# Editing a minibinder against a GNAT family acetyltransferase

The target is an acetyltransferase (GNAT) family protein from Actinomycetes.

Target sequence: MHLEMTLIDSAAQSARWVQKPFGNTRGFNPNWWVGSAKSPAVWCSVTDAAMGEVARAQVKTRSLVGVAYPTRRVPVGGATEIHLLEVREDLRRGCRGIGRAVVAMLEEAFPGPLLALSLDATSDGFWRRLGWNEHDHEDAAGRRAEGARPPANLFESVRS

Starting binder: MKVVFDVFYDDAREVFDDIKEILEKHAKEEDIEELEVVAENMIFILVDLPDEEVLELVYNFVNEVERRYKGDRSMHVSVTLEPQ

Predicted complex (target, then binder):
């Protein structure tokens, strides 16, 4: 498996609205990747010579995602967040390691540390298996005591 | 300093009034440059305020949205600074 990453920085365009650099390809959620965007981001496509486009990512380089996580101080200028990460649907099975490889490529491409919010238990498992540092939301204990759904977990890369 | 909030929800128009109410509770009306539904699932917010006020606004807004919508996994807020 030989992966190649292509980065497109939409903030380099001077227009408020920019076209996302992806087509509507089977196996990727069009709500994430197709259409226009107003928010600045770096868009990432990952390809393999045999399999074609295998993954997509959106990175926000000035994110304030850590603000409610007391064990992670958010710098005023923001941090690097992997906001969206999707492996092509047909490639998610069989322990191919594409997601791990893409995260490793992102760690090389961007100054660390990287942050990611995990919105469900499946993605919690993904980040934990990568060995990233896990930060609890300040309300986590209170929501657990109320029987409410816990807030999202914040994960931080180790290689900063 | 310009701060961008992207509020994601399955039906953005359904939650727009709540999001507006929460934002105006913590931000001055004159600092809110944009507040609009920009996709079926997204509200775009742009606020321009003094640098020293940024983290407090972000903390208050994000936490109040999360508290009001806890248990609804389709709600989340992304926050980024606009590039200089």

All structures and binding outcomes here are computed predictions, not measurements.

## Round 1: V38->A, K70->R, T80->Y, E82->L

In the starting binder, the first baseline, V38 grazes target W17 and K38, and K70 rests on target R143. T80 contacts target P40 and hydrogen-bonds to the R62 backbone, while E82 pairs with target R16.

The variant is predicted to be less able to bind. Y80 hydrogen-bonds to target S39, R70 pairs with target E146 and L82 meets target P40. Lost salt bridges to target R16 and E138 may outweigh these gains.

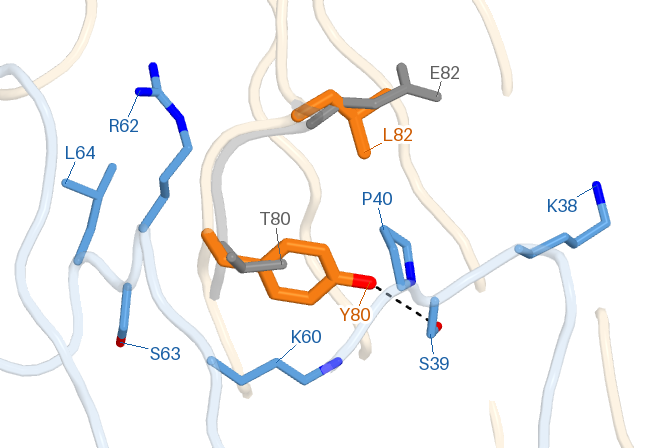
T80->Y and E82->L near target S39, P40 and K60, with old side chains gray, new ones orange and target residues blue. Throughout, dashed lines are the polar contacts of just the one model drawn; the text counts only contacts that most of the models share.

## Round 2: Y59->L, L81->Q

Y59, on binder helix 2, lies against target V67, A68 and E138 and hydrogen-bonds to E138. L81, on strand 4, packs against target R62, L64 and G77.

Together the edits make predicted binding far worse. L59 keeps the packing but cannot make the hydrogen bond, and Q81 keeps only a backbone link to target R62. Either loss could matter.

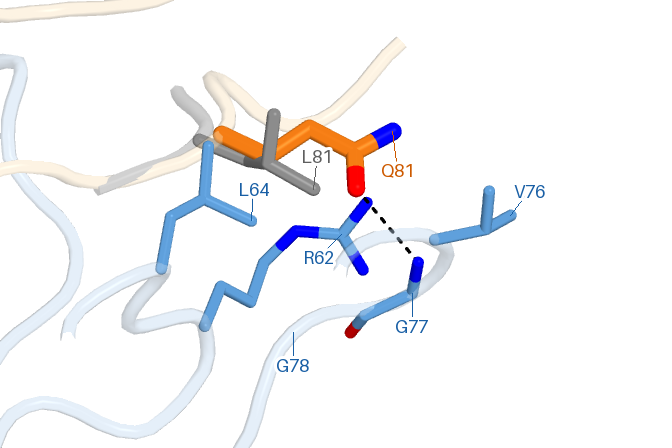
L81->Q beside target R62, L64 and G77.

## Round 3: K70->A, T80->Y, L81->E, E82->L

The original residues contact target R143 (K70), P40 and R62 (T80), R62, L64 and G77 (L81), and R16 (E82).

This variant is predicted to bind less avidly than the baseline. E81 forms a salt bridge with target R62 but leaves L64 and G77, L82 finds no steady partner, and the binder shifts. The new charge pair may be poor compensation for nonpolar packing.

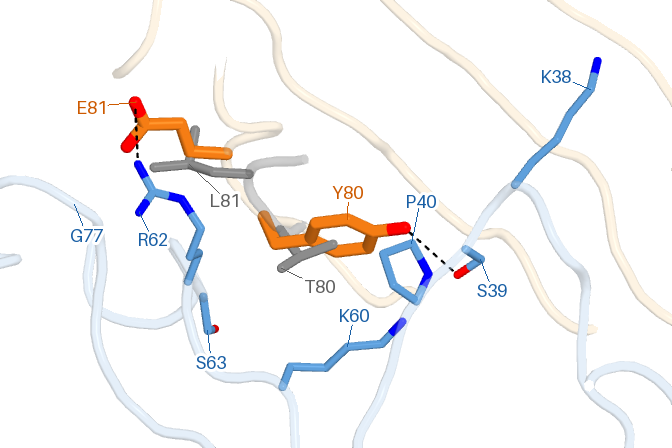
L81->E and T80->Y near target S39, K60 and R62.

## Round 4: L55->M, Y59->V

Both sit on helix 2, L55 against target L64 and Y59 across target V67, A68 and E138.

Computed binding is judged worse. M55 still meets target L64, but V59 reaches only V67, and binder R67 loses its salt bridges to target E138 and D139. The smaller residue at 59 is the likelier cause.

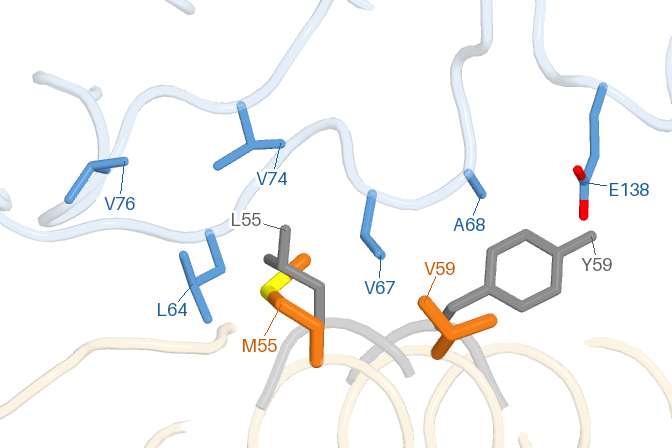
Y59->V and L55->M near target L64, V67 and E138.

## Round 5: F44->E, L55->M, T80->Q, E82->W

F44, on strand 3, leans on target K38. L55 touches target L64, T80 target P40 and R62, and E82 target R16.

The edits are predicted to leave the binder far less able to bind. No reliable placement emerges, so contacts cannot show which edit is responsible.

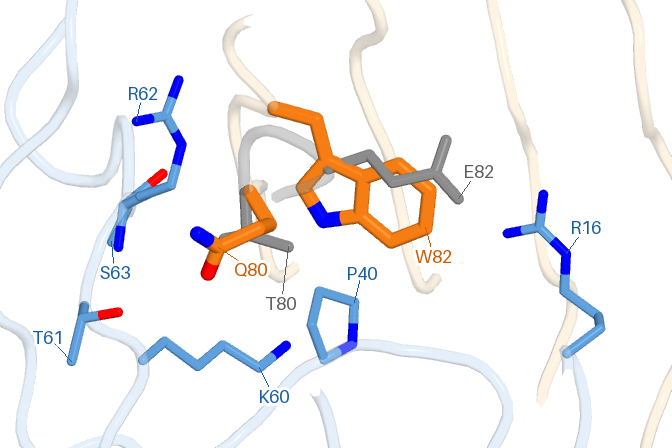
T80->Q and E82->W, laid onto the baseline pose, near target R16, P40 and K60.

## Round 6: E66->Q, R67->A

These helix 2 residues form salt bridges, E66 with target R143 and R67 with target E138 and D139.

Removing both charges makes predicted binding worse. Q66 hydrogen-bonds to target H137, while A67 only brushes target R143. Charge complementarity here probably helps.

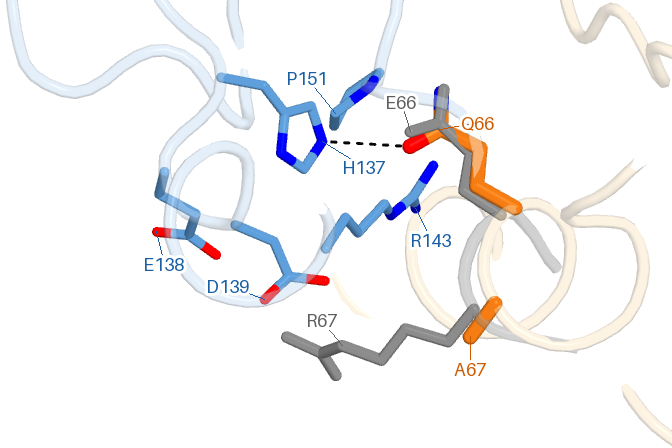
E66->Q and R67->A near target H137, E138, D139 and R143.

## Round 7: L55->E, V58->I, Y59->E, L81->K

Between them, these binder residues cover target L64, V67, A68 and G77, with Y59 also reaching E138 and L81 reaching R62.

The variant is expected to bind far less avidly. The model cannot place it with confidence. Three new charges facing a largely nonpolar surface are a plausible reason.

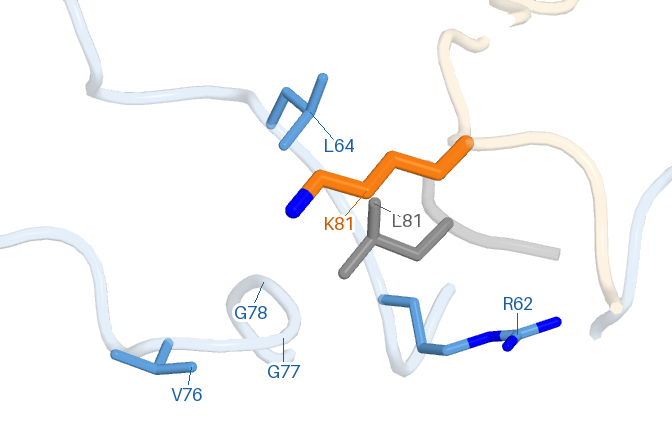
L81->K beside target R62, L64 and G77.

## Round 8: Y59->A

This edit alone removes the ring that spans target V67, A68 and E138.

Its predicted binding is worse than the baseline's. A59 scarcely reaches target V67, and binder R67 loses its bridge to target E138. Tyrosine seems to supply packing while holding that glutamate in position.

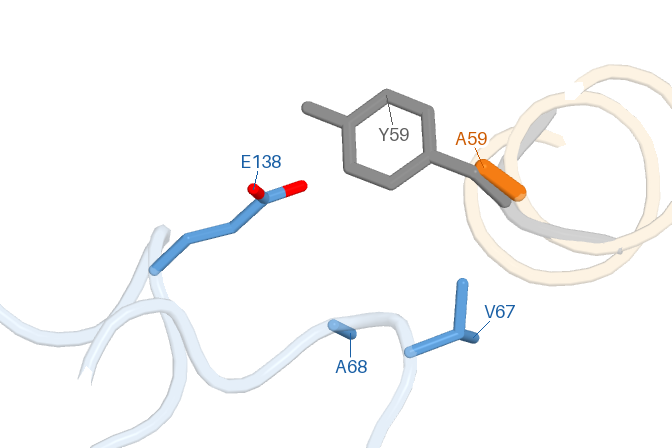
Y59->A beside target V67, A68 and E138.

## Round 9: V58->N, E82->L

V58 nestles against target L64 and V67, and loop residue E82 pairs with target R16.

The variant is expected to be less able to bind. N58 hydrogen-bonds to the target L64 backbone and L82 meets target P40, but salt bridges to target R16, E138 and R143 disappear. Those losses, or an amide in a nonpolar spot, could explain it.

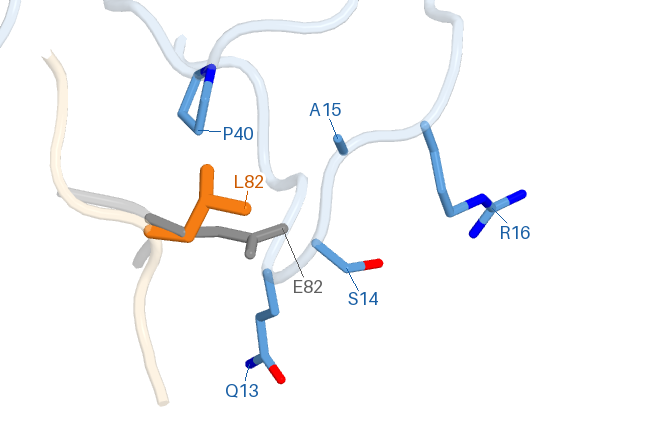
E82->L near target R16 and P40.

## Round 10: L81->V

L81 pairs its backbone with target R62 and sets its side chain against R62, L64 and G77.

Valine makes predicted binding better, and this variant becomes the baseline. V81 retains those contacts and adds a hydrogen bond from its backbone to target R62, while binder V54 reaches target V76. A compact, strand-favoring side chain may let the surfaces settle closer.

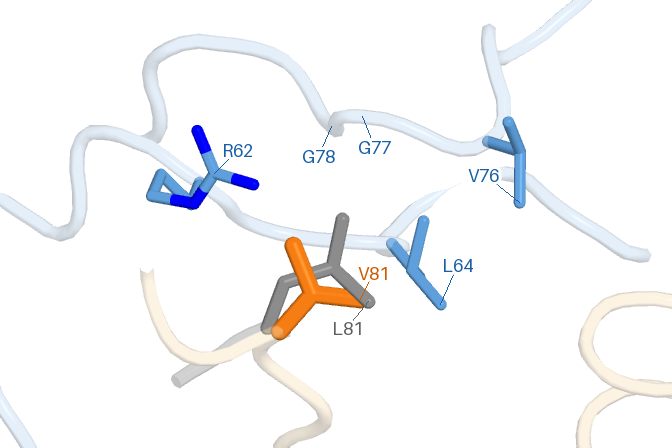
L81->V beside target R62, L64, V76 and G77.

## Round 11: Y59->L, N63->S, H76->Y, V81->L

In the new baseline, Y59 hydrogen-bonds to target E138, and N63 to target H137 and E138. H76 skims target H83 and L119, and V81 meets target R62, L64 and G77.

This variant is predicted to bind far less avidly. Y76 gains a hydrogen bond to target E81, but L59 and S63 give up theirs to target E138. Leucine returns at 81, and binder M1, V54 and L55 leave target V76. Both patches probably suffer.

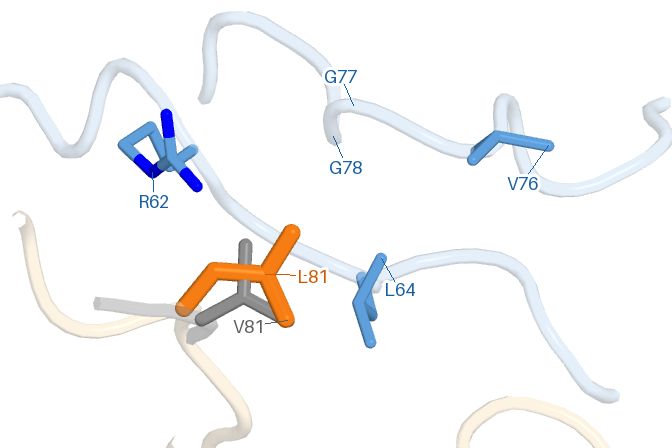
V81->L beside target R62, L64, V76 and G77.

## Round 12: V58->A, T80->Q

V58 contacts target L64 and V67, while T80 now rests on target K60 and R62.

Computed binding is judged better, and both edits join the baseline. A58 makes only light contact, while Q80 hydrogen-bonds to target S39 and the P40 backbone. Glutamine's reach may help, but neither edit is tested alone, and Q80 also appears in round 5's much poorer variant.

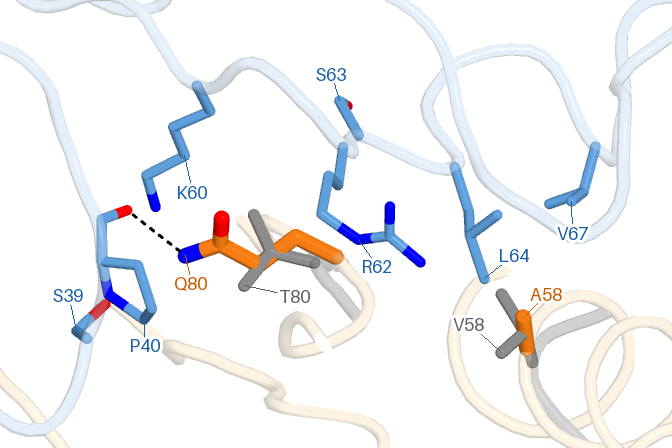
T80->Q and V58->A near target S39, P40, L64 and V67.

## Round 13: Y59->N

Y59 still covers target V67 and A68 and hydrogen-bonds to E138.

Asparagine is predicted to leave the binder far less able to bind. N59 touches target V67 and hydrogen-bonds to its backbone, but misses E138, as does binder R67. Polarity without tyrosine's length seems insufficient.

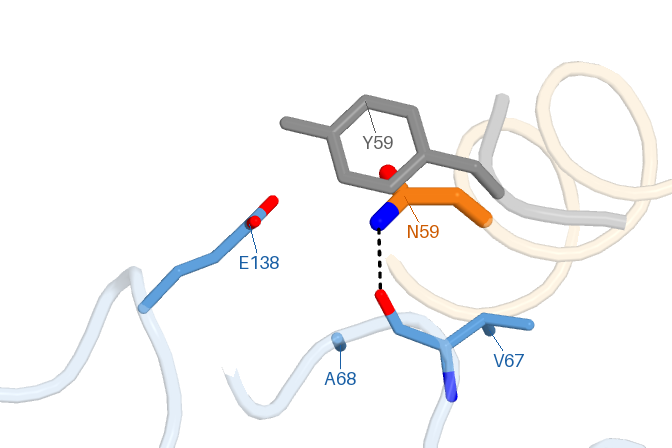
Y59->N beside target V67, A68 and E138.

## Round 14: V81->K

V81 sits among target R62, L64 and G77.

Lysine makes predicted binding far worse. K81 hydrogen-bonds to the target V76 backbone but no longer packs against R62 or L64. The binder shifts, and its F8 leaves target H83. A long, positive side chain probably fits badly in this nonpolar niche beside an arginine.

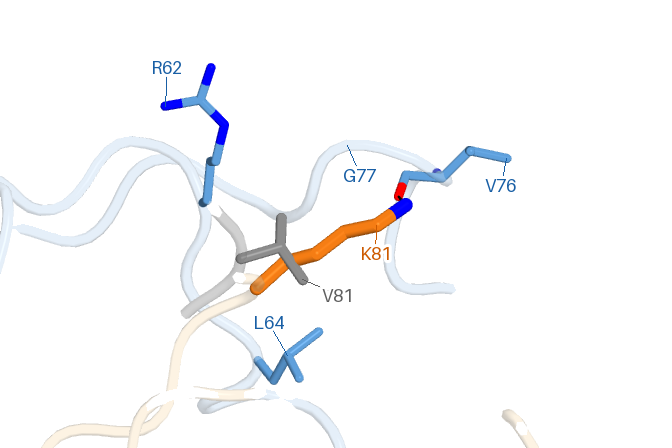
V81->K beside target R62, L64, V76 and G77.

## Round 15: L49->V, K70->A, R73->P, V79->P

L49 has no steady target contact. Loop residues K70 and R73 lie near like charges, target R143 and R149 respectively, though K70 also pairs with target E146. V79 packs against target L64 and makes backbone hydrogen bonds to S63 and L64.

The variant is predicted to bind more avidly and becomes the baseline. P79 preserves the strand contacts, P73 rests on target R149, A70 makes only glancing contact, and V49 still has no partner. Reduced repulsion is a plausible reason, though no edit is isolated and K70->A also appears in round 3's poorer variant.

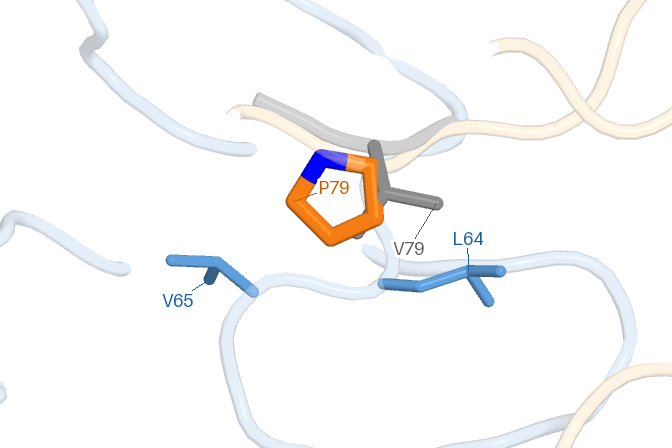
V79->P beside target L64 and V65.

## What this target wants from a binder

The best design carries L49->V, V58->A, K70->A, R73->P, V79->P, T80->Q and L81->V. It is predicted to bind far better than the start, with a confidently modelled interface.

Final binder: MKVVFDVFYDDAREVFDDIKEILEKHAKEEDIEELEVVAENMIFILVDVPDEEVLELAYNFVNEVERRYAGDPSMHVSPQVEPQ

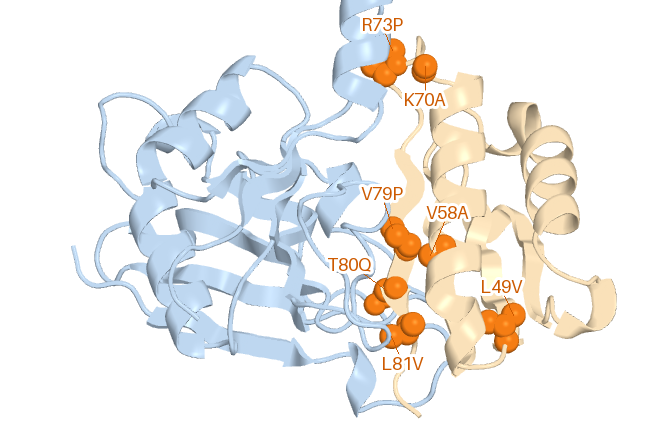
The whole final complex, with the target pale blue, the binder pale orange and side chains that differ from the start as orange spheres.

The predictions favor a binder strand whose positions 79 and 81 pair with the backbone of target R62 to L64. Position 81 suits a compact nonpolar residue, with valine ahead of leucine. The best design keeps nonpolar L55 and A58 against target V74, V76 and L64, and polar Q80 beside target P40.

On helix 2, the predictions favor tyrosine at 59, since every variant replacing it fares worse. N63 and R67 join it around target E138. Binder D6, E34 and E36 complement target K60 and K38, though their contribution is untested.

The predictions argue against charged or polar side chains at 81, shortening Y59, and neutralizing E66 and R67 together. More tentatively, they favor avoiding positive loop residues beside target R143 and R149.